Side-chain changes in an antibody Fv against an insect OTU domain

The starting design is an antibody Fv, with heavy and light chains each numbered sequentially, set against an OTU domain-containing protein from Endopterygota.

Target: MKREVLKIQGLLVPHHVVPIKGDGSCLFRALSFLIFNSQKQAPLVRRQIVQLVASDWHSFGILSHDANGDNYRSSADYLEEMSQPYCYGGYCELKAAARIYNYRFEVFRSGELYADAGNHGRAVRRLRFTRDLSCGHFDAYVPA

Starting design: VH: QVQLVQSGAELKKPGSSVKVSCKASGYDFDLDDINWVKQAPGQGLEWIGRIFPASGNTHYNQDFKDKATLTVDKSTNTAYMELSSLRSEDTAVYYCARFDITGDADWGQGTLVTVSS VL: DIQMTQSPSTLSASVGDRVTITCKASENVYDFLSWYQQKPGKAPKLLIYGADILKTGVPSRFSGSGSGTDFTLTISSLQPDDFATYYCGQTYSKALTFGQGTKVEVK

A model of the two together, with the target as the first chain:
Amino acid sequence: MKREVLKIQGLLVPHHVVPIKGDGSCLFRALSFLIFNSQKQAPLVRRQIVQLVASDWHSFGILSHDANGDNYRSSADYLEEMSQPYCYGGYCELKAAARIYNYRFEVFRSGELYADAGNHGRAVRRLRFTRDLSCGHFDAYVPA
Amino acid sequence: QVQLVQSGAELKKPGSSVKVSCKASGYDFDLDDINWVKQAPGQGLEWIGRIFPASGNTHYNQDFKDKATLTVDKSTNTAYMELSSLRSEDTAVYYCARFDITGDADWGQGTLVTVSS
Amino acid sequence: DIQMTQSPSTLSASVGDRVTITCKASENVYDFLSWYQQKPGKAPKLLIYGADILKTGVPSRFSGSGSGTDFTLTISSLQPDDFATYYCGQTYSKALTFGQGTKVEVK
């Protein structure tokens, strides 16, 4: 099993990499693993996130990004496009996940904290972010 | 439980139009695409297009973009497909189908459209 | 569009046989692959979605496998109710596409 070291509050902490299928759903697959211990609930996770974002558009709309990097024009356009399995999720969807599932999500890039969502004091779940060609990829971390 | 109930069979003359309805129940109509599928006699399944009820946005198979028009009425949870300039090769059973985000699917019972002179 | 190719086109089988139908996608559809059963005069009925997830109420003799471009539907022991036409279909892209169908008929 692949091991990587994460810098957490100044300490180097070993973690195992849990490989996630590399598709447009990779964030939701990683979240599904971290929440349900299975990638199979990725479509359910996507549905719950997308519904929350659309229902609280005032809070989330400015965080949303379409394929061109622009905010979605409306919650209806967001709901339509982000419900598709090929659409990549990002920070907007991570923030929504933290609110729905009451976790703190920490995203690491090259062993360093890159982004986070959720309140301190909640159980922590950690994601691995790699930037490949045009789109990033998410894997999951578990403590070693 | 999800149900899709389509309008009844239609017998049409060449050159006319037809509007097929698909009334949905048992789920939040705004949240899932309604897809339309053609099955000509003895043939397989051919995707016509889809409509997302919350936005009203449509996406069509290129072969049907000048043939079919998809609309919804959110107040009655009903999707519609209108076929224009009917020809004999439009004779088929037409299905509406709801596909949810997981890939689960529910199909209407089908509507036979017969085009004859 | 993503082309779906099924084989065989027709399959003759007896009750109790193990039946295998294959479906190949022209592009990677990951696990967004569904299997449908259709009997004459009836709407298609979803059997399997997500490549291997059995829809509630579908008998356990049906199973699906595969990912990426190559997928298989298996009926472990064919029953009289299983003589029908089977379609695969991908749900990954905006444009749904279906295989041409496999007719399973009495030997």

The heavy chain sits mainly on the target's helices. Heavy Leu31 and Phe52 lie against Leu79, heavy Ser55, Asn57 and His59 hydrogen-bond to Glu80, and heavy Ile101 rests among Arg46, Arg47 and Ser83. The light chain mainly covers loops, with aromatic rings at Asp23, Pro85 and Tyr86 and aspartates paired with Lys21, Arg29 and Lys40.

All structures and effects on binding here come from computation, with nothing measured. Each variant is built on and compared with the baseline, the best design up to that point.

1. Heavy N57S + light F32T is predicted to destabilize the complex severely. In the baseline, heavy Asn57 hydrogen-bonds to target Glu80 and light Phe32 covers target Pro85. Shorter side chains may reach neither partner, but the variant yields no reliable pose in which to check.

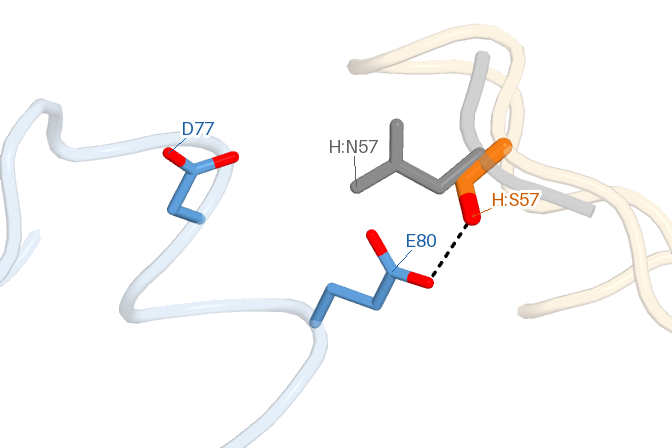
Heavy N57S near target Asp77 and Glu80, with the old side chain gray, the new one orange and target residues blue. In every panel, a dashed line is a polar contact in that particular model; a bond that most other predictions lack is treated as absent in the text.

2. Heavy F52N, on its own, is predicted to destabilize the complex greatly. The CDR-H2 phenylalanine lies across target Leu79 and Glu80, and with asparagine the model cannot place the binder confidently. A small polar amide is probably a poor substitute for that broad nonpolar face.

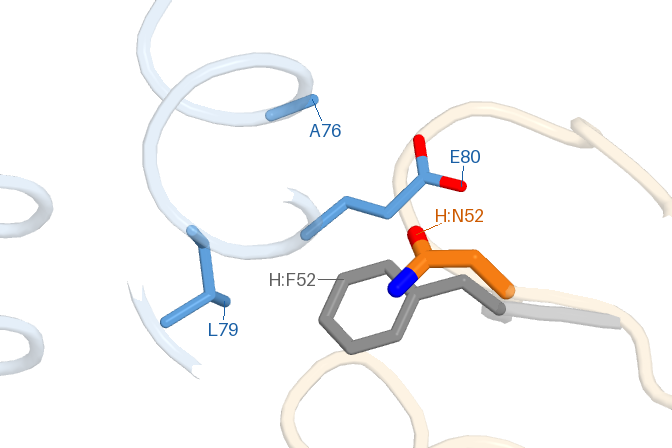
Heavy F52N beside target Ala76, Leu79 and Glu80.

3. Heavy D32Y + D33F is predicted to stabilize the complex and becomes the baseline. In CDR-H1, Tyr32 trades a salt bridge with target Arg47 for packing against it, while Phe33 meets Glu80 and Gln84, where aspartate only grazed Gln84. Heavy Ile101 gains target Pro85, though the links from heavy His59 to Glu80 and light Lys94 to Glu81 disappear. Added buried surface and less negative charge near Glu80 may explain the joint gain.

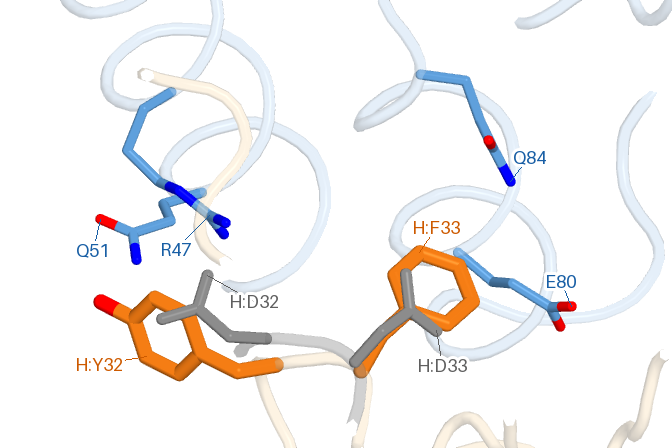
Heavy D32Y and D33F with target Arg47, Glu80 and Gln84.

4. With heavy F52Y + T102L, the prediction is a strongly destabilized complex. Heavy Phe52 had covered target Leu79 and Glu80, and heavy Thr102 had touched target Pro43. Both replacements add bulk, but without a trustworthy pose the cause stays open.

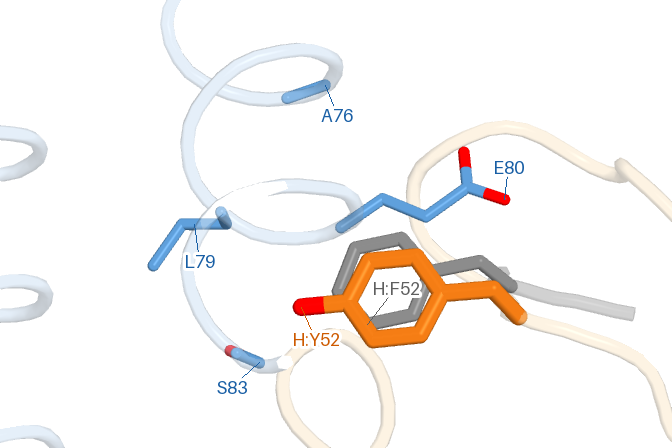
Heavy F52Y near target Leu79, Glu80 and Ser83.

5. Heavy Y32I + F52Y is predicted to destabilize the complex markedly. Heavy Ile32 fails to keep the tyrosine's contact with target Arg47, and heavy Ile101 leaves Pro85, while heavy Tyr52 still covers Leu79 and Glu80. A flat ring may suit arginine better than a short branched chain, although the new hydroxyl at 52 could also cost something.

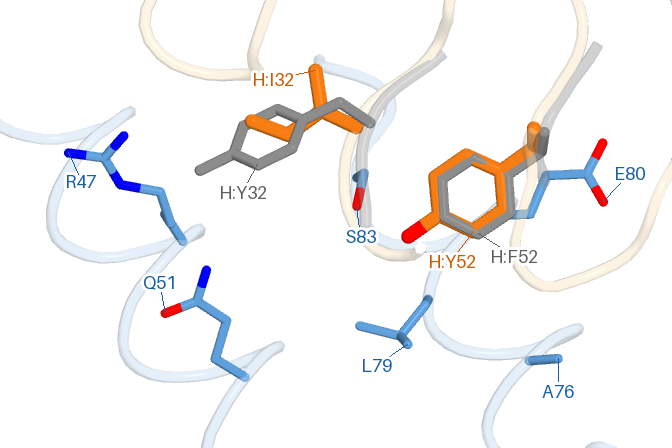
Heavy Y32I and F52Y with target Arg47, Leu79 and Glu80.

6. Light F32Y is predicted to stabilize the complex, and it is carried forward. The CDR-L1 ring stays on target Pro85, and its new hydroxyl hydrogen-bonds to Asp23 and Ser25. Light Tyr92 also gains a bond to the Asp23 backbone and light Lys94 reaches Gln84, while heavy Ile101 loses Pro85. The likely benefit is a polar group that finds partners without sacrificing the ring's packing.

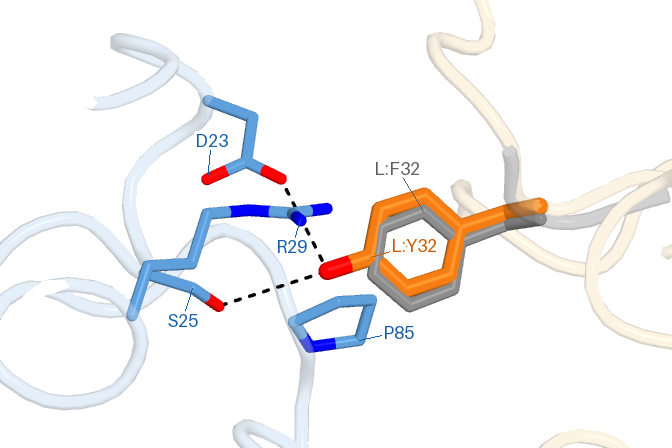
Light F32Y among target Asp23, Ser25 and Pro85.

7. Heavy I101Y is predicted to destabilize the complex. At this CDR-H3 position, tyrosine keeps target Arg46 and Ser83 and adds Pro43, Gln84 and Pro85. However, light Tyr92 loses its bond to the Asp23 backbone and light Lys94 leaves Gln84, suggesting that the larger ring disturbs the light chain's fit.

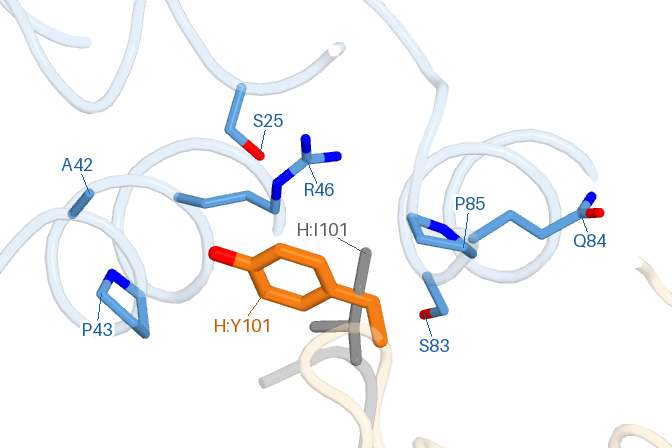
Heavy I101Y near target Pro43, Arg46 and Ser83, with the old binder laid onto the new pose.

8. A large destabilization is predicted for heavy F33N + light Y32V. Heavy Asn33 only brushes target Gln84 and no longer reaches Glu80. Light Val32 keeps Pro85 but cannot hydrogen-bond to Asp23 or Ser25. Heavy Arg50 also loses its bond to Gln84, among other shifts, so removing both rings appears to loosen the wider interface.

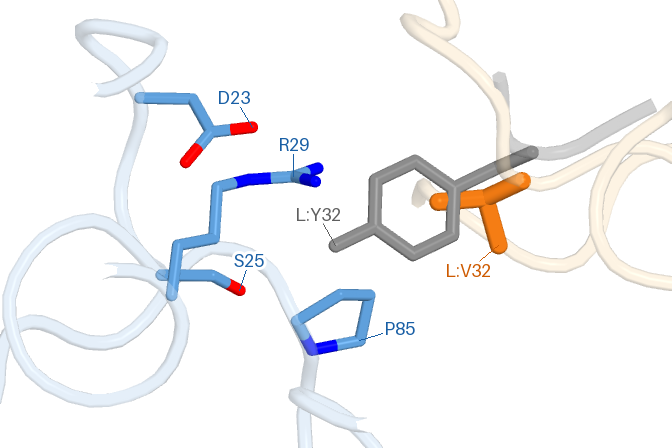
Light Y32V near target Asp23, Ser25 and Pro85.

9. Heavy I34M + A105S is predicted to leave the stability of the complex about the same, and it is not kept. Neither position makes lasting contact with the target before or after, which fits the neutral result.

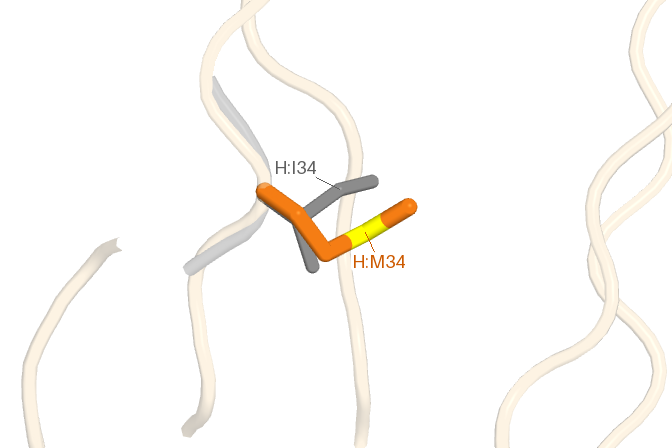
Heavy I34M, with no target residue close enough to be drawn.

10. Heavy L31Y + S55T is predicted to stabilize the complex, giving a new baseline. Heavy Tyr31 preserves leucine's contacts with target Gln51 and Leu79 and adds a backbone hydrogen bond with Arg47. Heavy Thr55, like serine, touches Ala76 and bonds to Glu80, and light Ile53 now meets Lys40. The visible gain at the changed sites is at 31, but the pair shares the credit.

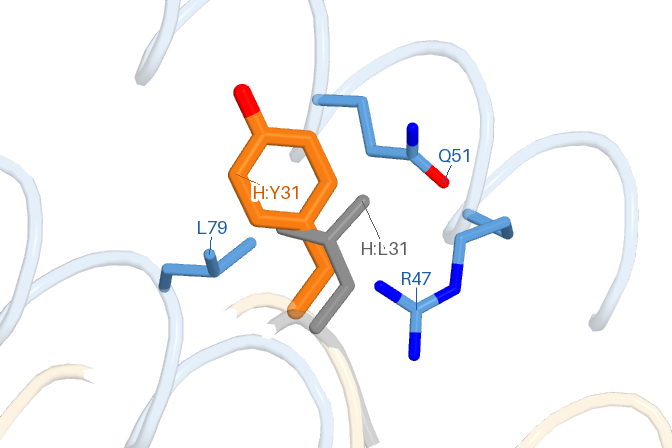
Heavy L31Y with target Arg47, Gln51 and Leu79.

11. Heavy I101Y, on this baseline, is predicted to destabilize the complex sharply. Tyrosine gains a hydrogen bond to the target's Pro43 backbone but gives up isoleucine's contact with Arg47. Light Ile53, Tyr92 and Lys94 lose their respective links to Lys40, Asp23 and Gln84. Again, a local gain seems to be outweighed by losses on the other chain.

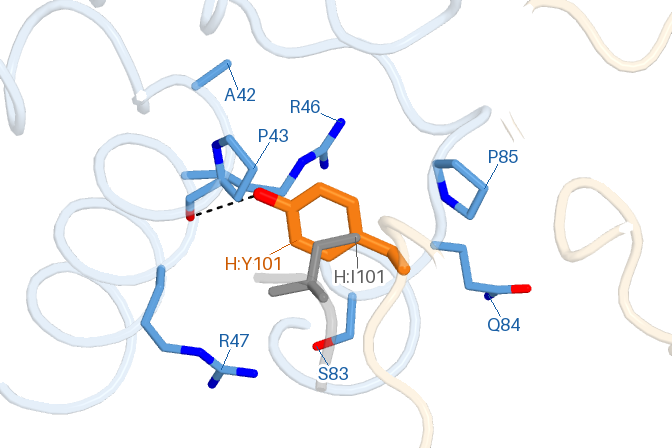
Heavy I101Y among target Pro43, Arg46, Arg47 and Gln84.

12. Heavy I101Y + light D31E is predicted to destabilize the complex substantially. Heavy Tyr101 again lacks the Arg47 contact, and the same light-chain links vanish. Light Glu31 loses aspartate's salt bridges to target Lys21 and Arg29 yet remains near the like-charged Asp23. Since the tyrosine alone carries a large penalty, glutamate's share is unclear.

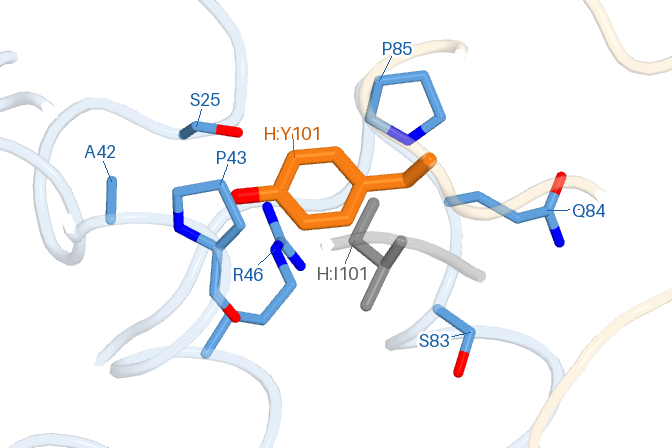
Heavy I101Y near target Pro43, Arg46 and Pro85.

13. For heavy F52V + light Y30N, the complex is predicted to be greatly destabilized. Heavy Val52 touches target Glu80 but misses Leu79, and light Asn30 replaces ring contact with a hydrogen bond to Asp23. The heavy chain's contacts rearrange: Arg50 switches from Gln84 to a salt bridge with Glu80, and Tyr32 leaves Arg47. The new polar links apparently cannot make up for the lost aromatic surface.

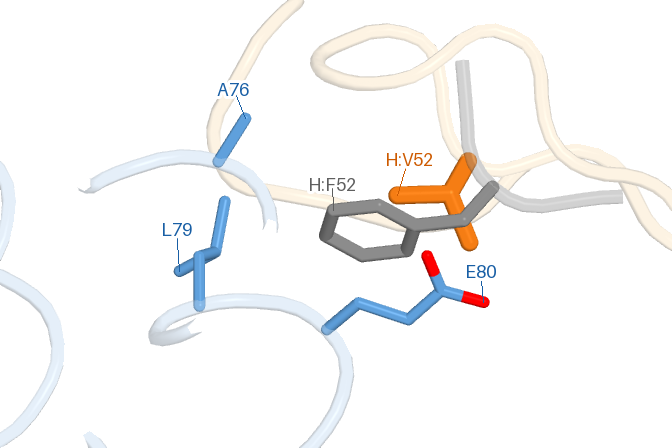
Heavy F52V beside target Leu79 and Glu80.

14. Light D31E + Y92R is predicted to destabilize the complex. Light Glu31 avoids target Asp23 and keeps the salt bridge to Arg29, but loses Lys21. In CDR-L3, Arg92 retains Tyr86 and the Asp23 backbone bond but lets go of Pro85. Light Tyr32 also loses its bonds to Asp23 and Ser25, suggesting that these neighbors depend on one another's placement.

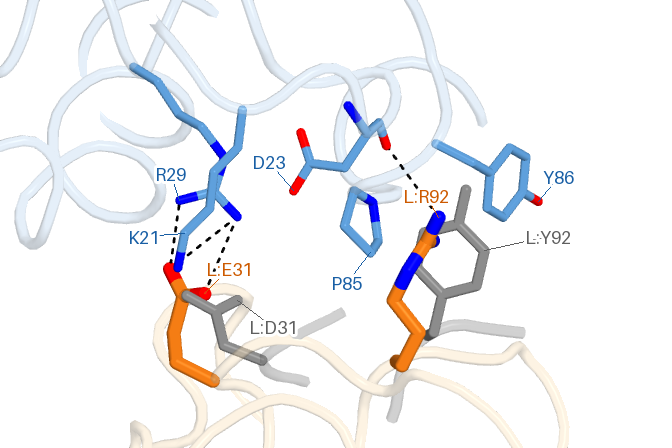
Light D31E and Y92R with target Lys21, Asp23, Arg29 and Pro85.

15. Heavy A54L + light Y30K is predicted to destabilize the complex severely. Heavy Ala54 had sat against target Ala76, and light Tyr30 against Asp23. Leucine may crowd the helix, and lysine gives up a ring even though its charge complements aspartate. No dependable pose emerges to test either idea.

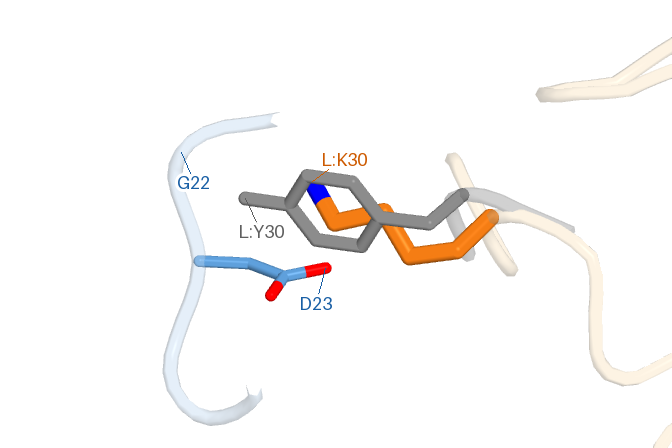
Light Y30K near target Gly22 and Asp23.

16. Strong destabilization is the prediction for heavy I101V + light D31P. Heavy Val101 keeps isoleucine's partners and adds target Gln84 and Pro85. Light Pro31 touches Pro43 but forfeits the salt bridges to Lys21 and Arg29, while heavy Tyr31, heavy Tyr32 and light Tyr30 each lose contact with a partner. The missing charge and a constrained loop are plausible causes, though valine cannot be excluded.

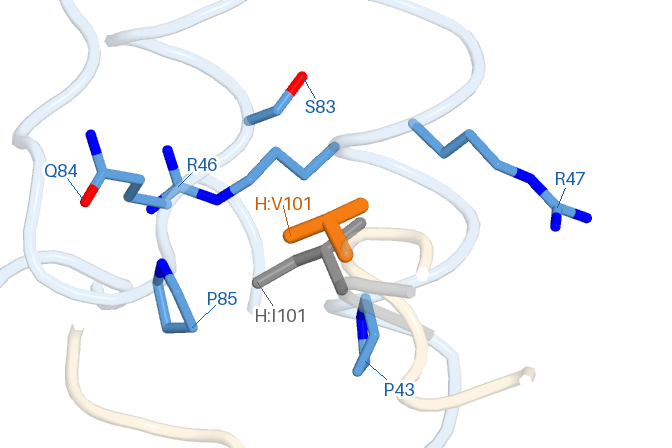
Heavy I101V among target Arg46, Arg47, Ser83 and Pro85.

17. Heavy Y31L + F52Y is predicted to destabilize the complex. Heavy Leu31 loses the backbone hydrogen bond with target Arg47 and only skims Gln51 and Leu79, while heavy Tyr52 keeps phenylalanine's contacts. This is consistent with a useful tyrosine at 31, but F52Y is never tried alone and may contribute.

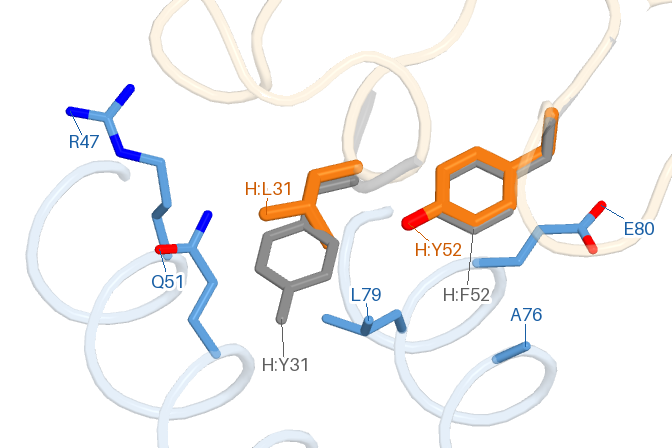
Heavy Y31L and F52Y with target Arg47, Gln51, Leu79 and Glu80.

The best design overall is variant 10, which carries heavy L31Y + D32Y + D33F + S55T and light F32Y. It is predicted to form a far more stable complex than the starting design, with a confidently modelled interface.

Final design: VH: QVQLVQSGAELKKPGSSVKVSCKASGYDFDYYFINWVKQAPGQGLEWIGRIFPATGNTHYNQDFKDKATLTVDKSTNTAYMELSSLRSEDTAVYYCARFDITGDADWGQGTLVTVSS VL: DIQMTQSPSTLSASVGDRVTITCKASENVYDYLSWYQQKPGKAPKLLIYGADILKTGVPSRFSGSGSGTDFTLTISSLQPDDFATYYCGQTYSKALTFGQGTKVEVK

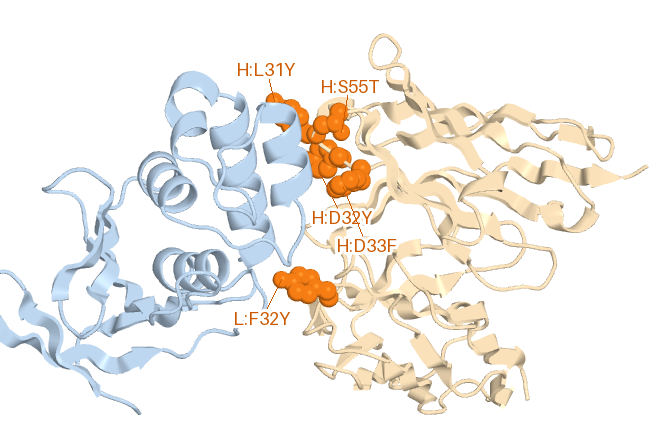
The whole final complex, with the target pale blue, the binder pale orange and side chains that differ from the start shown as orange spheres.

On this target's helices, the predictions favor aromatic cover: tyrosines at heavy 31 and 32 around Arg47, Gln51 and Leu79, and phenylalanines at heavy 33 and 52 around Leu79 and Glu80. The best design surrounds these with small or polar residues, heavy Ala54 against Ala76 and heavy Thr55 and Asn57 bonding to Glu80. Heavy 101 is best left as a compact hydrophobic isoleucine among Arg46, Arg47 and Ser83.

On the loop side, the predictions favor tyrosine at light 32, which covers Pro85 while bonding to Asp23 and Ser25. They also favor retaining light Tyr30 at Asp23, light Tyr92 at Pro85 and Tyr86, and light Asp31 for Lys21 and Arg29, although the evidence for those comes from paired changes.

The changes to avoid, by these predictions, are shrinking the interface rings, especially heavy Phe52, and placing tyrosine at heavy 101, where extra local contact comes at the expense of the light chain's hold.